Reading an antibody interface on a DUF3303 domain protein

The surface that the binder covers is one face of a helix, rich in glutamates but broken by a few greasy side chains, together with the edge of a neighbouring strand and some nearby loops. Acid and oil sit side by side here, so a binder has to answer both. The target is a DUF3303 domain-containing protein from Clostridia, and the binder is an antibody Fv with a heavy and a light chain. Every structure here is computed, and so is every verdict on binding: nothing has been measured, and real binding remains unknown.

Target sequence: MLFLAKVRIDEKKIVELGKKLETGELDKSNIQMTHCLKDDPAVGISIWEVEDSEIFEEKFAPFKEYYEEIYEISPVVLPEESMKMLMNKI
Starting binder, heavy then light: VH: EVQLVESGGGVVQPGGSLRLSCAASGFRFSWYAMHWVRQAPGKGLEWVSVIGFVEGKTYYADSVKGRFSISRDDSKNSLYLQMNSLRTEDTALYYCAKDNDYYDSDSKKVSLYLDVWGQGTTVTVSS VL: QSVLTQPPSASGTPGQRVTISCSGSSSKFGSLGINWYQQLPGTAPKLLIYSNNKRPSGVPDRFSGSKSGTSASLAISGLQSEDEADYYCAAALRIRRMVFGGGTKLTVL

The predicted pose of the binder on its target:
């Protein structure tokens, strides 16, 4: 399953976060991509790939201490699957 | 200060219904799974139900499946337990409890535990 | 049904070391950690040990936990009269389910 997460990093912890990601102490292997807002770079948007929402909660847990805000967590689908779902509503 | 305050307990007849509430404060409620745990008079702790914070998936003890429904309202920092078809064996003190899912990097495992508990609300099911 | 087995009672005198055991039928019940909760008379449970052997802030270091296979132990050193309480082990399971032991009533003599 894919999940979109939109979060704000606690700016006081950004150096520690970067070090733990680099050393592998924080496991980023389920994060497929991350982009940050140009006008507010502390806000990141990431796509996570995990088996289900419970695995998402487990893999997301270590990251929570580095966040100031969690704006959104939503299950998402690829465009091909989205098209199939929309066509079935017709 | 982290607090959980349960309410909505009372006395009902077998087959009746009650709705319990838990008001949460002092933490980011939408960030955590939430549990109900009960304790019959003079007995031990029994886990009842959990609701997740992603997709709101729910799980129940076999003893309450199909009769109880857990829900949450993150805009009100509130947890609920709808109890239907109540039985005398459901007589207990019902606690609201906060989950914590901290990752231990040394063991590479998530720690799942109930770090904050309310004081409970009493449900009595009797004829 | 999965059950965590605890002795129904334990006792000790002030200053002694007491251990409370917790046994499961499957190592899978401990895979997300064994927790211990203290319940003082007339009060709500309080987290004492998480992830087998870790103490939350504010819990004295005379409380310690361990796990080996399908067995876990809570140890209390320097026993005090205020430690007289019920103690529950719990296994965290996949899907965030919890299983509690039957509890151990600790008496301080």
């Amino acid at each position: 399953m894919l999940f979109l997460a939109k979060v704000r990093i606690d700016e006081k912890k950004i150096v520690e976060l970067g070090k733990k990601l680099e050393t592998g102490e924080l496991d980023k292997s389920n994060i497929q991509m991350t982009h940050c807002l140009k006008d507010d770079p502390a806000v990141g948007i990431s796509i996570w790939e995990v088996e289900d929402s419970e695995i998402f909660e487990e893999k997301f847990a270590p990251f929570k201490e580095y966040y100031e805000e969690i704006y959104e967590i939503s299950p998402v689908v690829l465009p091909e699957e989205s098209m199939k779902m929309l066509m079935n509503k017709i | 200060e982290v607090q959980l305050v349960e309410s909505g307990g009372g006395v009902v007849q077998p087959g009746g219904s009650l709705r319990l509430s838990c008001a949460a404060s002092g933490f980011r409620f939408s960030w955590y799974a939430m549990h109900w745990v009960r304790q019959a008079p003079g007995k031990g702790l029994e886990w009842v139900s959990v609701i997740g914070f992603v997709e709101g998936k729910t799980y129940y003890a076999d003893s309450v499946k199909g009769r109880f429904s857990i829900s949450r309202d993150d805009s009100k920092n509130s947890l609920y337990l709808q109890m239907n078809s109540l039985r005398t064996e459901d007589t207990a003190l019902y606690y609201c409890a906060k989950d914590n899912d901290y990752y231990d990097s040394d063991s590479k495992k998530v720690s799942l535990y109930l770090d904050v508990w309310g004081q409970g609300t009493t449900v009595t099911v009797s004829s | 049904q999965s059950v965590l087995t605890q002795p129904p009672s334990a006792s000790g005198t002030p200053g002694q070391r007491v251990t409370i055991s917790c046994s499961g039928s499957s190592s899978k019940f401990g895979s997300l950690g064994i927790n211990w909760y203290q319940q003082l008379p007339g009060t709500a449970p309080k987290l004492l040990i998480y992830s087998n052997n870790k103490r939350p802030s504010g819990v004295p270091d005379r409380f310690s936990g361990s796990k080996s296979g399908t067995s876990a132990s809570l140890a209390i050193s320097g026993l005090q009269s205020e430690d007289e309480a019920d103690y529950y082990c719990a296994a965290a399971l996949r899907i965030r389910r919890m299983v509690f032991g039957g509890g151990t009533k600790l008496t301080v003599l």

Residues are numbered sequentially along each chain, not by an antibody scheme. Each variant below is built on the baseline, the best design so far.

Problem: Heavy F53, in CDR-H2, lies against target E57, F60 and K64, and its backbone hydrogen-bonds to E57. Heavy Y103, in CDR-H3, rests on target P62. Will heavy F53D + Y103Q let the binder engage the target more strongly?

Solution: No, less strongly, by prediction, so the baseline stays. The model cannot place either new side chain with confidence. A likely reason is that aspartate swaps an aromatic ring for a negative charge beside the acidic E57.

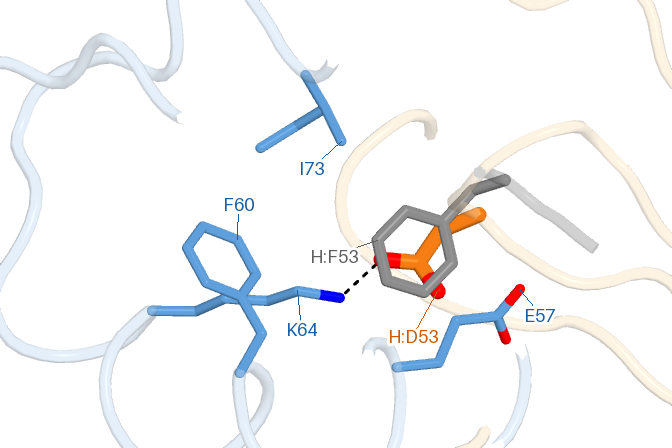
Heavy F53D near target E57, F60, K64 and I73, with the old side chain gray, the new one orange and the target's residues blue. Throughout, dashed lines are the polar contacts of just the one model drawn; the text counts only contacts that most of the models share.

Problem: Heavy W31 (CDR-H1) covers target Y67, E68, E69 and I70, with a backbone hydrogen bond to K64. Heavy D101 (CDR-H3) touches A61 and forms a salt bridge with K64; light I95 (CDR-L3) sits on E54. Explain whether the heavy W31H + heavy D101K + light I95H variant gains or loses affinity for the target compared with the baseline.

Solution: It is predicted to lose affinity, and the baseline holds. No reliable placement emerges for the three new residues. Perhaps D101K matters most visibly, since it sets a positive charge facing the positive K64, but the changes are not separated.

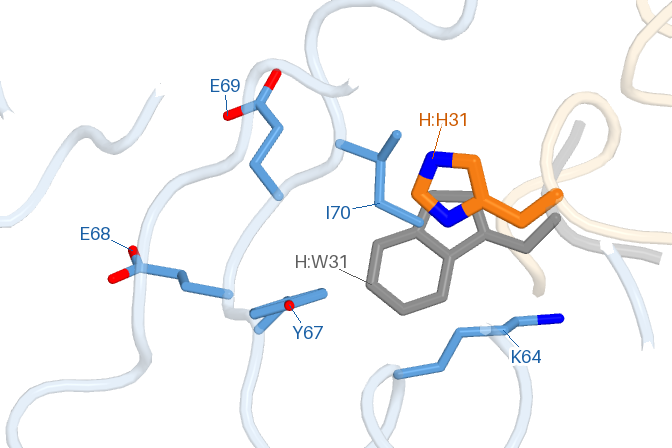
Heavy W31H near target K64, Y67, E68, E69 and I70.

Problem: Heavy F53 is in play again, with its contacts to target E57, F60 and K64. Heavy S105 (CDR-H3) hydrogen-bonds to E25, and heavy V110 (CDR-H3) just grazes E58. Could heavy F53L + S105K + V110T cost the binder some of its grip on the target?

Solution: Yes, the modelled grip loosens, and the baseline is kept. The new contacts cannot be read with confidence. Leucine is greasy but has no aromatic ring, which may be part of the loss.

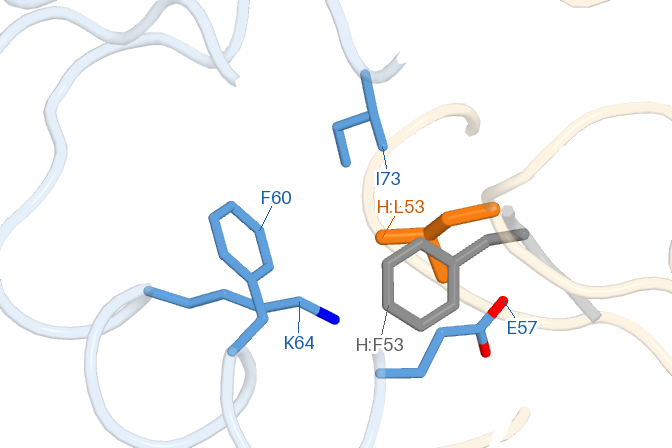
Heavy F53L near target E57, F60, K64 and I73.

Problem: Heavy Y103 rests on target P62. In CDR-L3, light R94 lies against I55 and light R96 makes a salt bridge with E57. Would swapping the baseline for the heavy Y103F + light R94Q + light R96K variant improve our hit against the target?

Solution: No, the prediction is a lateral change, and the baseline stays. F103 still rests on P62, and K96 keeps the salt bridge with E57, while Q94 loses steady contact. The balance plausibly holds because the ring at 103 and the positive charge at 96 both survive.

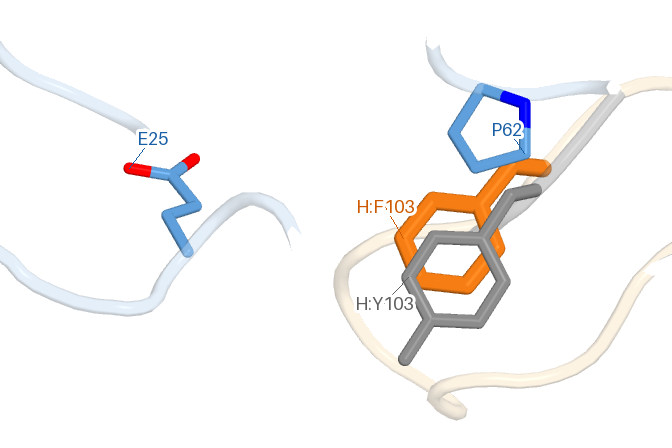
Heavy Y103F near target E25 and P62.

Problem: Two CDR-H2 neighbours change. Heavy V54 nestles among target F3, S53, F56, E57 and I73, with a backbone hydrogen bond to E57. Heavy E55 touches F3, S53 and P75 and hydrogen-bonds to S53. So if I introduce heavy V54P + E55R, does binding go down?

Solution: Yes, it is expected to drop, and the baseline is unchanged. Neither new residue gets a trustworthy pose. Proline restricts the backbone at a place where the backbone itself makes a bond, which may contribute.

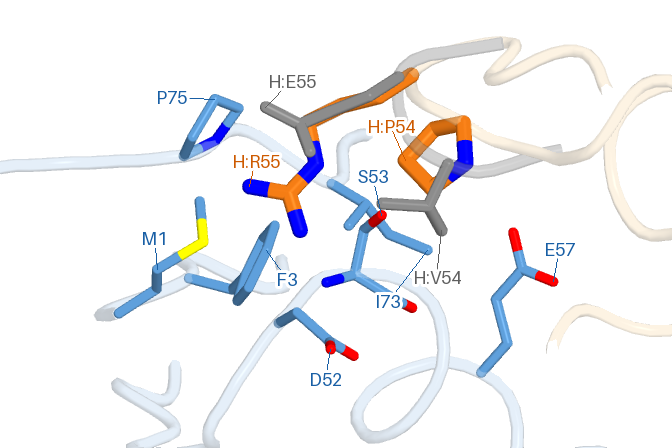
Heavy V54P and E55R, laid onto the earlier design's pose, near target M1, F3, D52, S53, E57, I73 and P75.

Problem: Heavy L112, late in CDR-H3, has no steady target contact. Light I95 sits on target E54. Will heavy L112T + light I95P let the binder engage the target more strongly?

Solution: Yes, more strongly, by prediction, and this variant becomes the baseline. T112 still makes no steady contact, and P95 only brushes E54. The visible gain is next door, where light R94 now forms a salt bridge with target E58. That opposite-charge pairing may explain the improvement, though neither change can be credited alone.

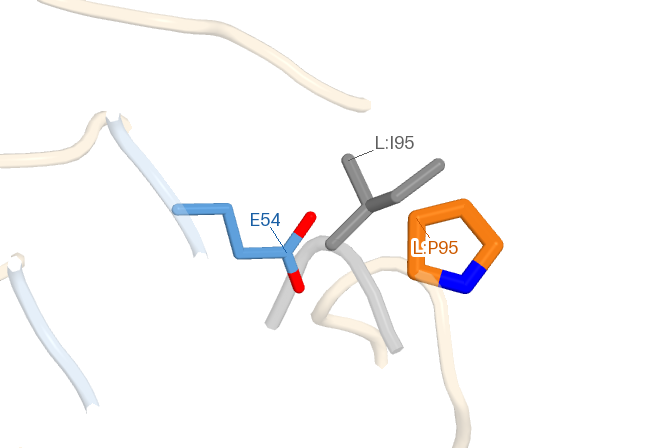
Light I95P near target E54.

Problem: Heavy Y32 (CDR-H1) makes only slight contact with target K64. Heavy V54 still fills its place among F3, S53, F56, E57 and I73. Explain whether the heavy Y32K + V54F variant gains or loses affinity for the target compared with the baseline.

Solution: It is predicted to lose a great deal of affinity, so the baseline stays. The model settles on no dependable position for either residue. One plausible factor is that K32 brings a positive charge towards the positive K64.

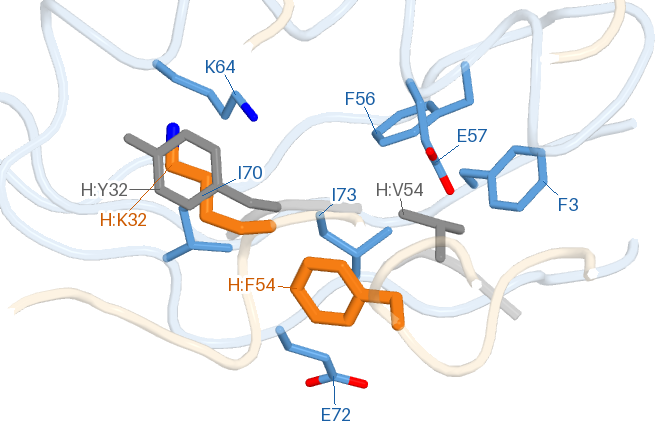
Heavy V54F and Y32K, laid onto the earlier design's pose, near target F3, F56, E57, K64, I70, E72 and I73.

Problem: Heavy F53 touches target E57 and F60, heavy E55 touches F3, S53 and P75, and heavy V110 now lies against E58. Could heavy F53L + E55L + V110L cost the binder some of its grip on the target?

Solution: Yes, the computed grip loosens greatly, and the baseline is retained. None of the three leucines is placed with confidence. The set removes both an aromatic ring and a negative charge from CDR-H2, a probable but unseparated cause.

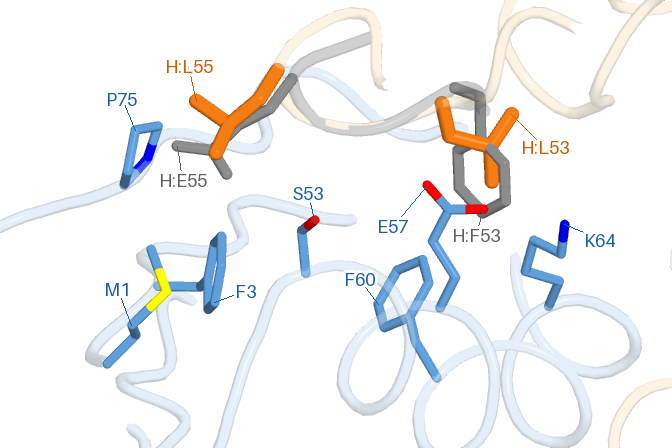
Heavy F53L and E55L near target M1, F3, S53, E57, F60, K64 and P75.

Problem: Heavy G52 (CDR-H2) only skims target E57, while heavy E55 keeps its contacts with F3, S53 and P75. Would swapping the baseline for the heavy G52Y + E55V variant improve our hit against the target?

Solution: No, the model calls it a large setback, and the baseline stands. The new contacts are too uncertain to describe. Tyrosine puts a bulky side chain where glycine had none, so crowding is a reasonable suspicion.

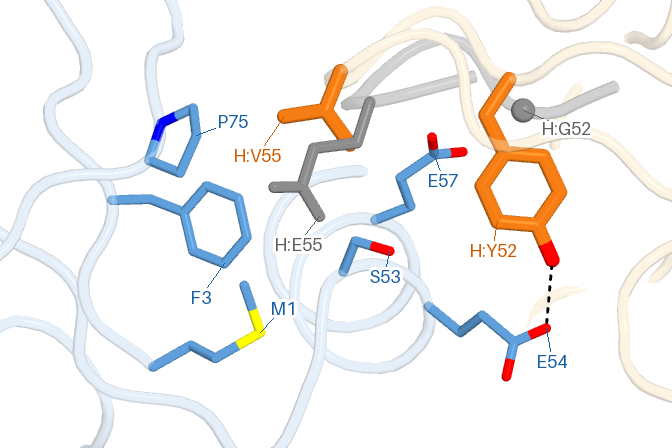
Heavy E55V and G52Y near target M1, F3, S53, E54, E57 and P75.

Problem: Heavy R28 (CDR-H1) uses its side chain to hydrogen-bond to the backbone of target E68 and to form a salt bridge with E69. Heavy E55 touches F3, S53 and P75; heavy D101 touches A61 and pairs with K64. So if I introduce heavy R28G + E55Y + D101A, does binding go down?

Solution: Yes, it is predicted to drop sharply, and the baseline remains. No replacement is confidently posed. Glycine and alanine cannot form the salt bridges that arginine and aspartate made, a likely share of the loss.

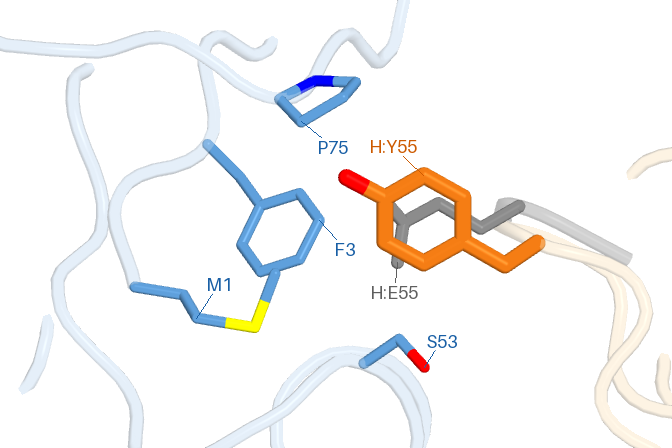
Heavy E55Y near target M1, F3, S53 and P75.

Problem: Heavy R28 holds target E68 and E69 as before. Heavy Y59 (CDR-H2) hydrogen-bonds to E54, and heavy Y103 rests on P62. Will heavy R28I + Y59F + Y103N let the binder engage the target more strongly?

Solution: No, far less strongly, by prediction, and the baseline is not replaced. Again the new side chains have no dependable pose. Isoleucine has bulk but no charge to offer E69, which may matter here.

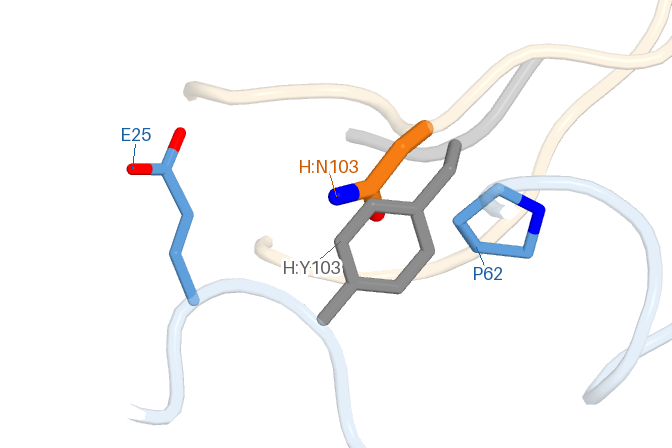
Heavy Y103N near target E25 and P62.

Problem: Heavy F53 touches target E57 and F60, heavy D101 touches A61 and pairs with K64, and heavy V110 lies against E58. Explain whether the heavy F53W + D101N + V110T variant gains or loses affinity for the target compared with the baseline.

Solution: It is predicted to gain affinity, by a large margin, and it becomes the baseline. W53 keeps the backbone bond to E57 and reaches I70 and I73 as well as F60. N101 stays on A61 without the salt bridge to K64, and T110 merely grazes E58. The larger aromatic surface among greasy residues is a plausible source of the gain, though not an isolated one.

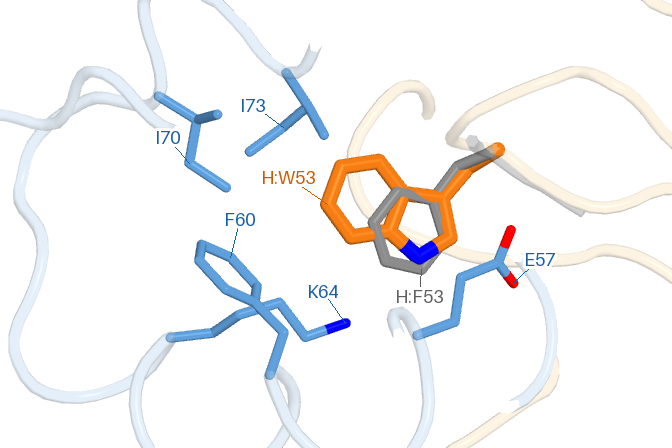
Heavy F53W near target E57, F60, K64, I70 and I73.

Problem: Heavy W53 covers target E57, F60, I70 and I73, with its backbone bond to E57. Heavy D99 and D106, both in CDR-H3, have no steady target contact. Could heavy W53F + D99G + D106S cost the binder some of its grip on the target?

Solution: No, the modelled grip tightens, and this variant is the new baseline. F53 keeps the backbone bond and its contacts except I70. Heavy N101 shifts from A61 to E58, and light R94 adds a salt bridge with E54. Removing two negative charges from a loop facing an acidic surface may help, but the three changes came together.

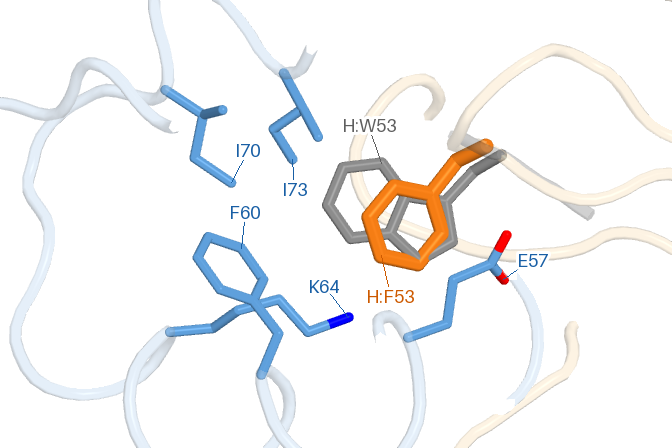
Heavy W53F near target E57, F60, K64, I70 and I73.

Problem: Heavy G56 (CDR-H2) and light G33 (CDR-L1) both lack steady target contact. Would swapping the baseline for the heavy G56N + light G33S variant improve our hit against the target?

Solution: No, it is predicted to be a lateral change, and the baseline stays. N56 and S33 make no steady contact either, which fits the flat result.

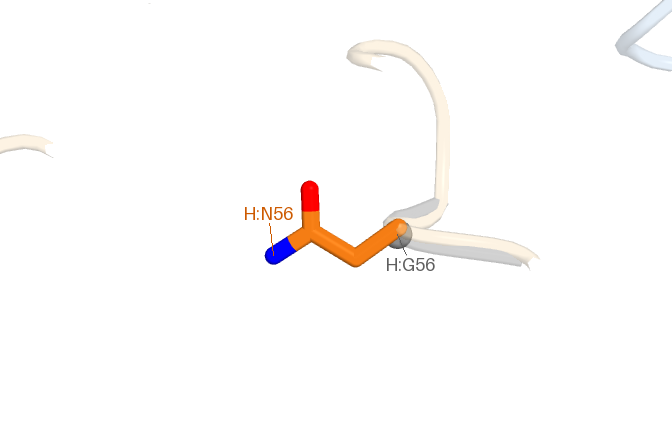
Heavy G56N, with no target residue close enough to be drawn.

Problem: Heavy T110 lies against target E58, and heavy T112 barely reaches the same residue. So if I introduce heavy T110V + T112K, does binding go down?

Solution: No, it is predicted to go up, and this variant becomes the baseline. V110 stays against E58, while K112 forms salt bridges with E54 and E58. Elsewhere, heavy S105 bonds to the backbone of E25 and light R96 to S53. A positive charge placed between two glutamates is the likeliest reason.

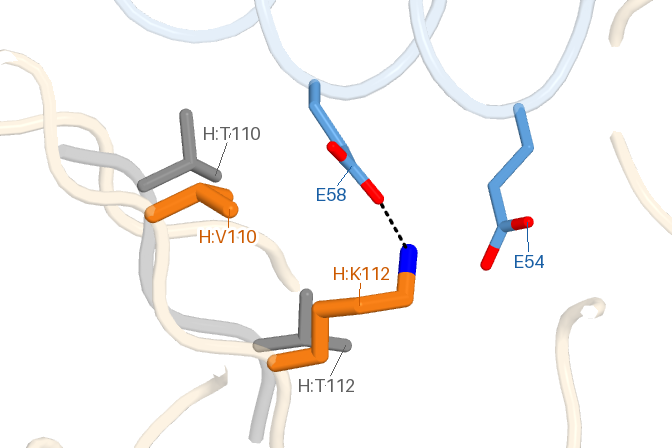
Heavy T112K and T110V near target E54 and E58.

That last variant is the best design overall, predicted to be far better than the start. It differs from the start by heavy D99G, D101N, D106S and L112K and light I95P.

Final binder, heavy then light: VH: EVQLVESGGGVVQPGGSLRLSCAASGFRFSWYAMHWVRQAPGKGLEWVSVIGFVEGKTYYADSVKGRFSISRDDSKNSLYLQMNSLRTEDTALYYCAKGNNYYDSSSKKVSKYLDVWGQGTTVTVSS VL: QSVLTQPPSASGTPGQRVTISCSGSSSKFGSLGINWYQQLPGTAPKLLIYSNNKRPSGVPDRFSGSKSGTSASLAISGLQSEDEADYYCAAALRPRRMVFGGGTKLTVL

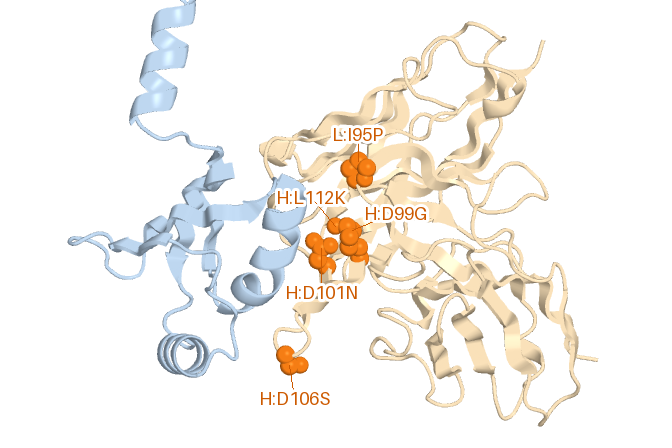
The whole final complex, target pale blue and binder pale orange, with the side chains that differ from the start as orange spheres.

What does this target want from a binder? The predictions favor an aromatic side chain at heavy 53, against F60 and I73: phenylalanine and tryptophan both appear in improved variants, while aspartate and leucine appear only in weaker ones. They favor keeping valine at heavy 54 and glutamate at heavy 55, since every replacement tried there came with a loss, though always alongside other changes.

Around the helix's glutamates, they favor positive charge: lysine at heavy 112 for E54 and E58, arginine at light 94 for the same pair, and arginine or lysine at light 96 for E57. Heavy R28 plays a similar part at E69, and both uncharged substitutes sat in much weaker variants. At heavy 103, an aromatic ring on P62 looks safest. Heavy 101 tolerates asparagine, so its salt bridge with K64 seems dispensable, but lysine and alanine there came with losses.

What to avoid, then, is a negative charge set against the glutamates, the loss of the ring at heavy 53, and bulk at heavy 52, with the last resting on a single combined variant.